Target: MmcQ/YjbR family DNA-binding protein from Nocardiopsaceae.

Target sequence: MPIPPDVRERARGFLPAGAEIRYIFPASWNESQFFVFAVTEATVTVLVNRLWSRTRPKGVWHVFPRGVRIGPVDTHLIPTFHLGGRTFEVDDEYVSVINACDAELQGAASLPPDPLPDL

Starting minibinder sequence: VLRYRLDDADEALYQRLRRVAARLVGNGVRYRMELRGRSIYVVIDEARSDERAAKQLMNFLEYFGFRRIN

Every statement about binding here rests on the assessment of predicted structures, so structures and outcomes alike are computed rather than measured.

## Round 1: R16K+F64L

Binder R16, in helix 1, forms a salt bridge with target E104, lies against target R22 and hydrogen-bonds to its backbone. Binder F64, in helix 2, rests on target Y23. The R16K+F64L change seems to hurt predicted binding, and the starting design remains the running best.

The variant has no reliable modelled pose. Lysine keeps the charge but may not reproduce arginine's hydrogen bonding, though either mutation could be responsible.

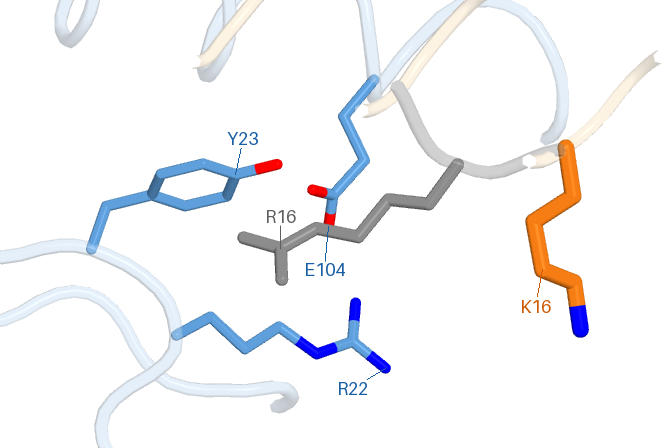
R16K beside target R22, Y23 and E104, with the old side chain gray, the new one orange and target residues blue. Here and below, any dashes link polar atoms that lie close in one sampled model; some don't hold up in repeat predictions, and the text doesn't count them.

## Round 2: V20T+R23V+Y63H+F64W

In helix 1, binder V20 contacts target A100 and E104, while binder R23 contacts target A103 and Q106 and hydrogen-bonds to the target backbone at Q106 and G107. In helix 2, binder Y63 meets target Y94 and V97 and bonds to the backbone of target I24, and binder F64 meets target Y23. This variant is predicted to engage the target more strongly than the running best does, and all four mutations carry forward.

Binder T20 now contacts target A103 and E104, and V23 keeps the arginine's packing without its hydrogen bonds. Binder H63 bonds to the backbone of target R22, W64 leans on that same residue, and both rings touch target Y23. Smaller side chains at 23 and 63 may fit better, but no mutation is isolated.

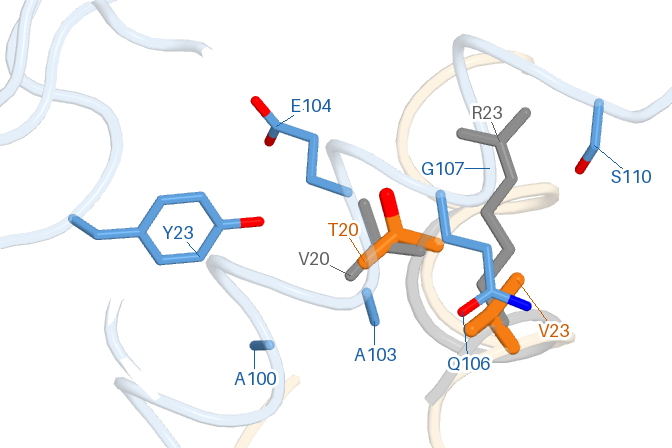
R23V and V20T with target Y23, A100, A103, E104, Q106, G107 and S110.

## Round 3: R30Q+V43L

Binder R30, in strand 2, grazes target L119, which binder V43 in strand 3 contacts more fully. For complex formation, the computed consequence of R30Q+V43L is essentially no difference, and neither mutation is kept.

The binder shifts, neither new residue holds a target contact, and binder R32 leaves target L119. These contacts with the target's tail may therefore contribute little.

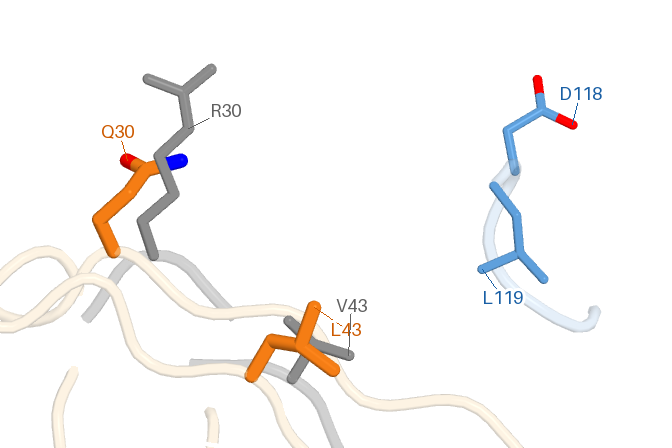
R30Q+V43L with target D118 and L119.

## Round 4: N59G

Binder N59, in helix 2, only brushes target S96. Swapping in N59G is expected to give a stronger binder, and the mutation joins the running best.

Glycine also just brushes that serine, but binder T20 gains contact with target A100, and binder H63 with target V97. Removing the side chain probably lets the binder settle more snugly against the target helix.

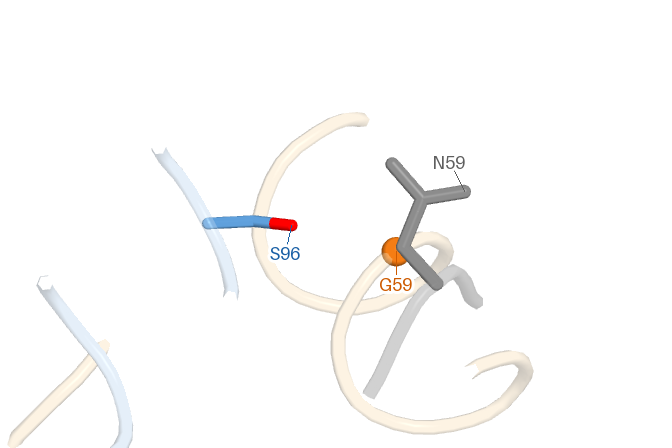
N59G next to target S96.

## Round 5: G28K+R52Y

Binder G28 is a loop residue without a lasting target contact, and binder R52 in helix 2 skims target T75. The G28K+R52Y change seems to help predicted binding, so both mutations are kept.

Binder K28 stays clear of the target, Y52 lightly meets target V95 and N99, and binder Q56 gains contact with target S96. Helix 2 may sit better, but these small differences do not show which mutation matters.

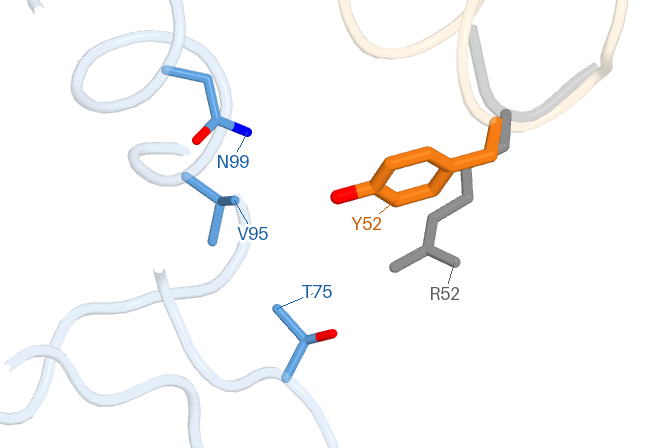
R52Y with target T75, V95 and N99.

## Round 6: R19Q+T20M+D45G+H63W

In binder helix 1, R19 lies against target G107, and T20 against target A100, A103 and E104. Binder D45 in strand 3 grazes target L119, while binder H63 bonds to the backbone of target R22 and contacts target Y23 and V97. The variant is predicted to engage the target far less strongly than the running best does, and is dropped.

No dependable pose emerges. Methionine and tryptophan may overcrowd closely fitted sites, although the four mutations cannot be separated.

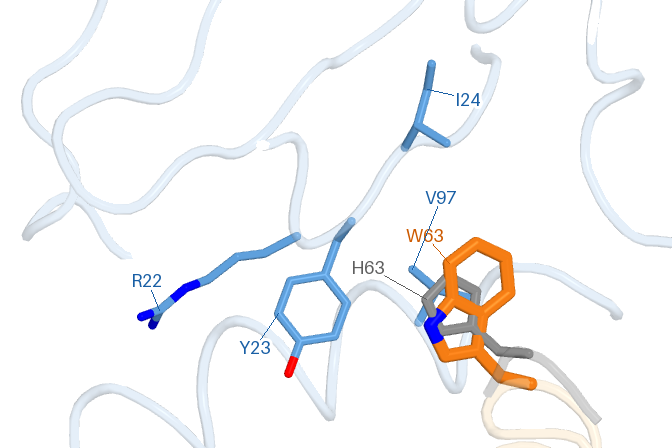
H63W with target R22, Y23, I24 and V97.

## Round 7: L24F+R32K

Binder L24, in helix 1, sits on target N99, A100 and A103, and binder R32 in strand 2 touches target L119. The computed result of L24F+R32K is a large loss in complex formation, so the running best stands.

Binder F24 trades target A103 for S96, and K32 loses hold of the tail. A rigid ring may suit this alanine-lined surface less well than leucine, though the strand mutation could share the blame.

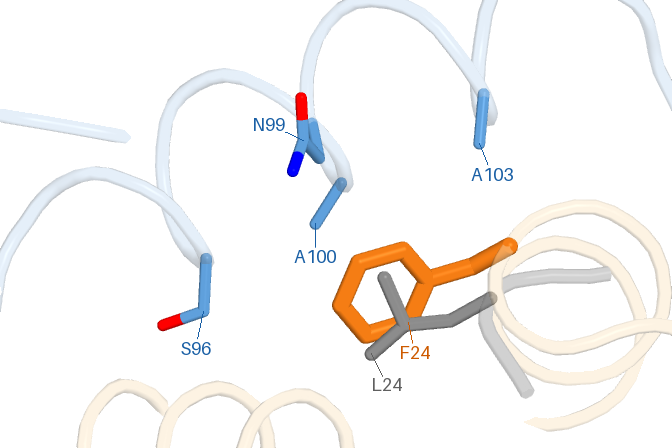
L24F with target S96, N99, A100 and A103.

## Round 8: R30F+Q56Y

In the running best, binder R30 contacts target L119 and bonds to the backbone of target D118. Binder Q56, in helix 2, touches target S96 and hydrogen-bonds to target N99. Swapping in R30F+Q56Y is expected to leave a much weaker binder, and the pair is discarded.

Binder F30 still meets target L119, and Y56 lies on target V95 and S96, but the hydrogen bonds are gone. Aromatic packing apparently fails to replace them.

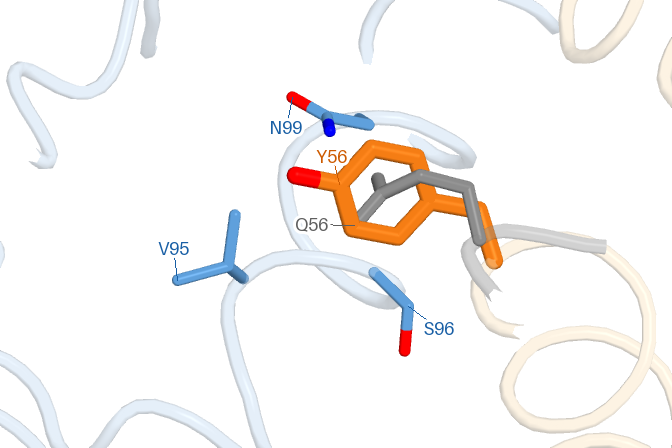
Q56Y with target V95, S96 and N99.

## Round 9: E11R

Binder E11, in helix 1, has no consistent partner on the target. The E11R change seems to do next to nothing for predicted binding and is not retained.

The pose moves, with binder R11 brushing target D118 and binder R19 reaching target L111. The new charge pairing is probably too glancing to matter.

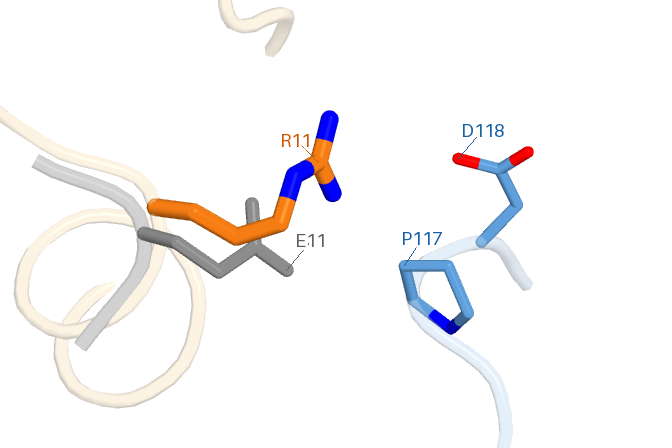
E11R with target P117 and D118.

## Round 10: R32P+H63F

Binder R32 rests on target L119, while binder H63 contacts target Y23 and V97 and bonds to the backbone of target R22. In the model, the R32P+H63F variant engages the target far more weakly than the running best, which stays in place.

The binder repositions, bringing P32 against target L116, P117 and D118, while binder W64 leaves target R22. Binder F63 keeps the packing, but its ring cannot make the hydrogen bond. That loss may be costly, and proline may also distort strand 2.

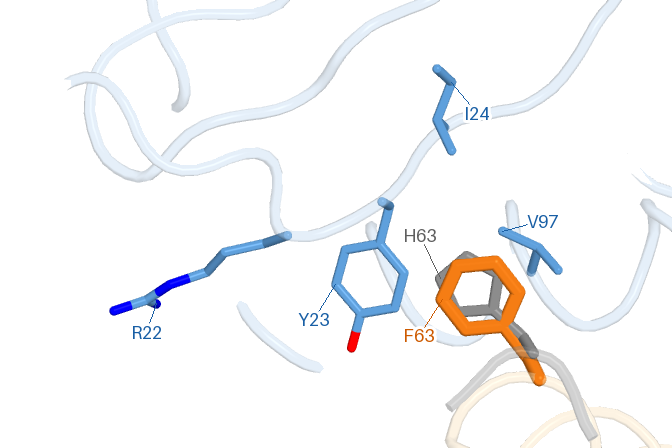
H63F with target R22, Y23, I24 and V97.

## Round 11: T20I+V23A

Binder T20 covers target A100, A103 and E104, and binder V23 covers target A103 and Q106. The predicted consequence of T20I+V23A for complex formation is a large loss, and neither mutation is kept.

Binder I20 misses target A103, and A23 misses target Q106. Packing also lapses between binder R16 and target E104, and between binder W64 and target R22. Adding bulk at one turn while removing it at the next plausibly upsets the seating of helix 1.

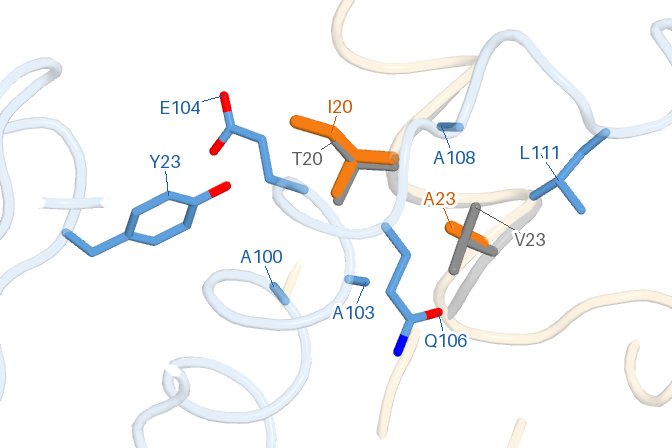
T20I+V23A with target Y23, A100, A103, E104, Q106, A108 and L111.

## Round 12: R18K+Y31W+R38T+Q56S

Binder R18 in helix 1 contacts target P113, binder Y31 in strand 2 skims target P117 and L119, and binder loop residue R38 has no stable contact. Binder Q56 meets target S96 and bonds to target N99. Swapping in these four is expected to weaken binding greatly, so the running best is unchanged.

Binder K18 merely grazes target D114, while W31 and T38 behave like their predecessors. Binder S56 appears too short to reach target N99. As in round 8, losing that hydrogen bond is a plausible but unisolated cause.

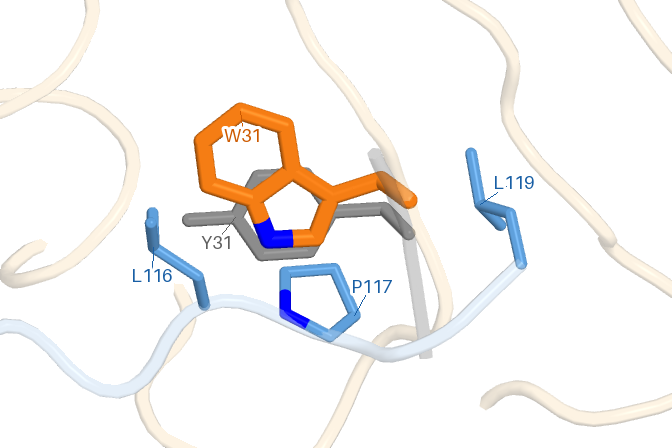
Y31W with target L116, P117 and L119.

## Round 13: E51A+W64V

In binder helix 2, E51 makes no lasting target contact, and W64 lies against target R22 and Y23. The E51A+W64V change seems to help predicted binding, and both mutations carry forward.

Binder A51 remains off the interface, and V64 only skims the tryptophan's former partners. However, binder R16 gains a salt bridge with target E104, binder F60 reaches target Y23, and binder H63 moves its hydrogen bond from the backbone of target R22 to that of I24. Less bulk at 64 may let these neighbours settle, though alanine at 51 could also stabilize the helix.

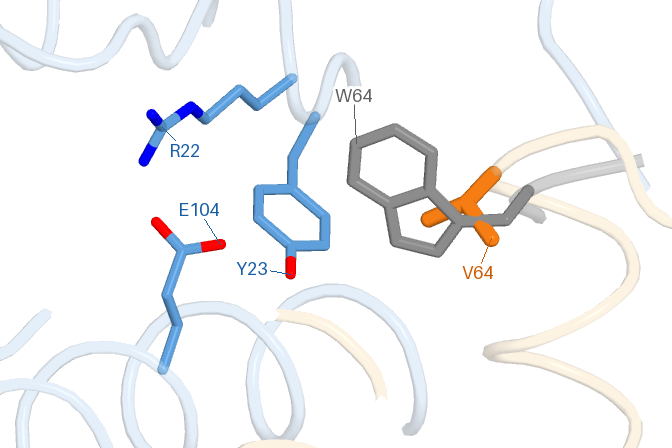
W64V with target R22, Y23 and E104.

## Round 14: K28G+V64F

Both mutations restore starting residues. Binder K28 has no regular target partner, and binder V64 lightly touches target R22 and Y23. The K28G+V64F variant is predicted to engage the target less strongly than the running best does, and is set aside.

Binder F64 takes up contact with target Y23 as binder F60 loses it, and binder H63 loses its bond to target I24. The ring may displace its neighbours, while glycine could loosen the loop.

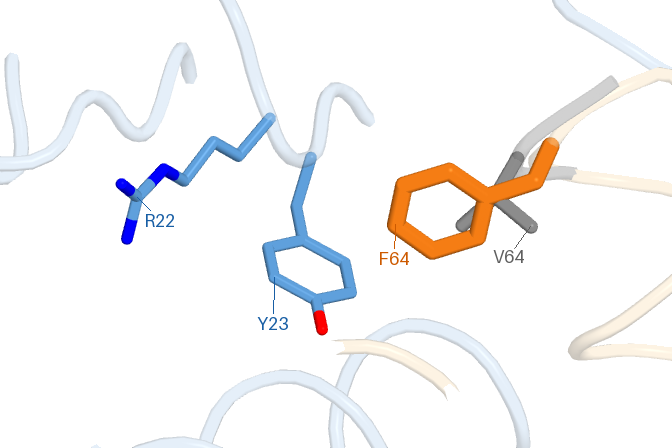
V64F with target R22 and Y23.

## Round 15: G59Y+F60L

In binder helix 2, G59 just reaches target S96, and F60 spans target Y23 and A100. For complex formation, G59Y+F60L brings a large computed loss, and the pair is dropped.

Binder Y59 presses on target E93 and S96, while L60 keeps only faint contact with the phenylalanine's partners. Tyrosine may prop the helix away, consistent with round 4, and leucine may underfill the ring's space.

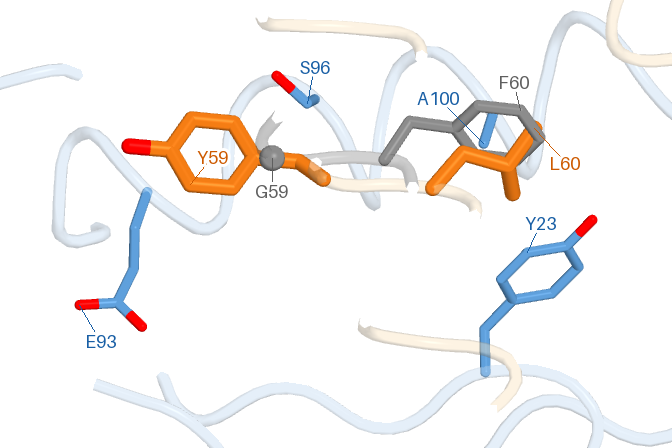
G59Y+F60L with target Y23, E93, S96 and A100.

## Round 16: Q15E+K55R

Binder Q15 in helix 1 grazes target P113, and binder K55 in helix 2 holds no steady contact. Swapping in Q15E+K55R is expected to leave an about equally good binder, so the running best stays.

Neither new side chain settles on the target, which suggests that both positions are peripheral.

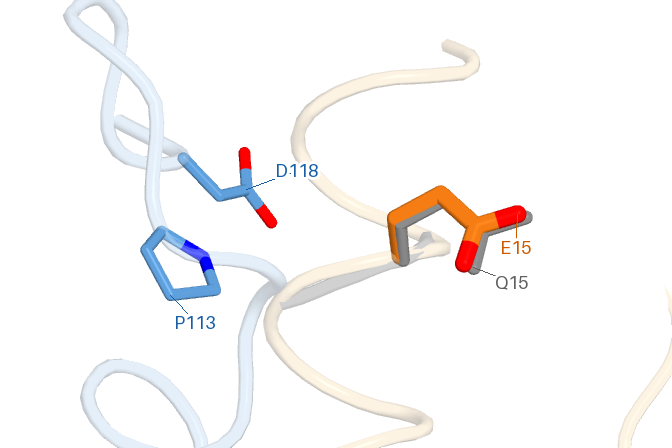
Q15E with target P113 and D118.

## Round 17: R19K+F60P

Binder R19 lies along target G107 and P113, and binder F60 contacts target Y23 and A100. The R19K+F60P change seems to hurt predicted binding and is not carried forward.

Binder K19 retains only target G107, and P60 meets target S96 and A100 but not Y23. Reduced reach at either position could explain the loss, as could proline's strain on helix 2.

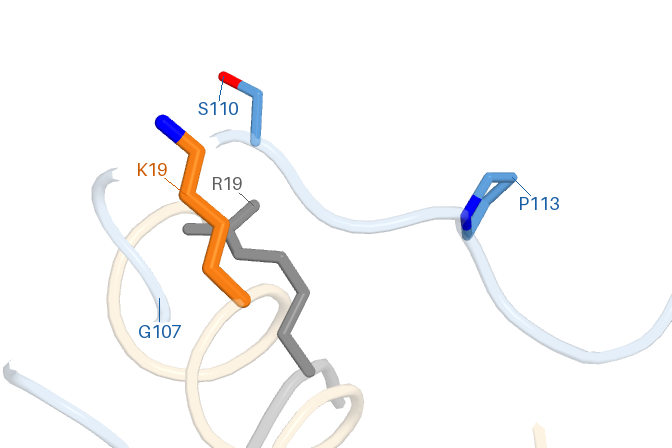
R19K with target G107, S110 and P113.

## Round 18: R16E

Binder R16 forms a salt bridge with target E104 and lies against target R22 despite their like charges. The R16E variant is predicted to engage the target far less strongly than the running best does, so arginine stays.

Binder E16 pairs with target R22 but sits near the negative target E104. Binder F60 leaves target Y23 and binder H63 loses its bond to target I24, and a new salt bridge from binder K55 to target D92 does not compensate. Pairing with target E104 probably helps align the wider interface.

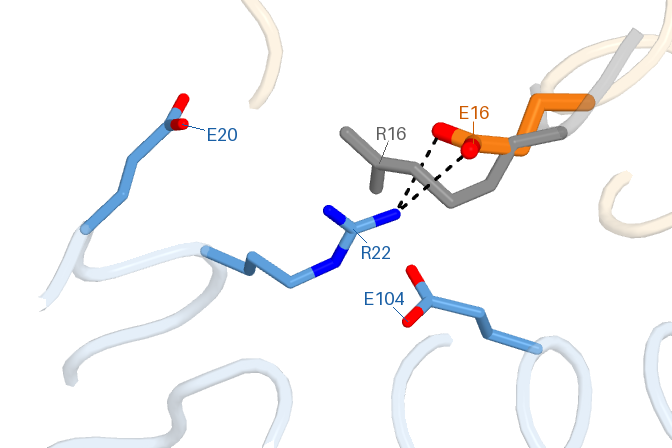
R16E with target E20, R22 and E104.

## The final design

The overall best is the round 13 design, which is predicted to bind far better than the start and has a confidently modelled interface. It carries V20T+R23V+G28K+E51A+R52Y+N59G+Y63H+F64V.

Final sequence: VLRYRLDDADEALYQRLRRTAAVLVGNKVRYRMELRGRSIYVVIDEARSDAYAAKQLMGFLEHVGFRRIN

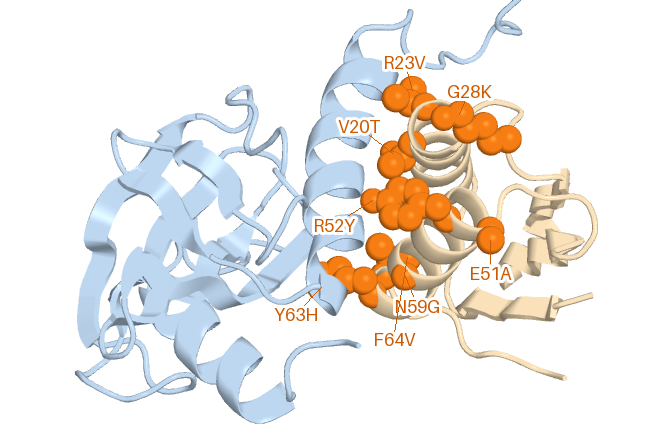
The whole final complex, with the target pale blue, the binder pale orange and side chains that differ from the start as orange spheres.

## What this target wants

The predictions favor two binder helices fitted closely against the target helix around S96 to G107 and the target strand from R22 to I24. On binder helix 1, they favor arginine at 16 to pair with target E104, and a long arginine at 19 to reach target G107 and P113. Modestly sized T20, V23 and L24 on the binder cover the surface around target A100 and A103.

On binder helix 2, they favor glutamine at 56 to hydrogen-bond with target N99, glycine at 59, and an aromatic ring at 60 against target Y23 and A100. Histidine at 63 supplies both packing and a bond to the target strand's backbone, with a compact valine beside it at 64. Among these positions, only 16 and 59 are tested alone, so the other preferences are inferred from combined mutations.

Contacts with the target's tail appear to offer little. The predictions argue against a negative charge at binder position 16, extra bulk at 20, 24, 59 or 64, trimming 23 to alanine, removing the ring at 60, and giving up the hydrogen bonds at 56 and 63.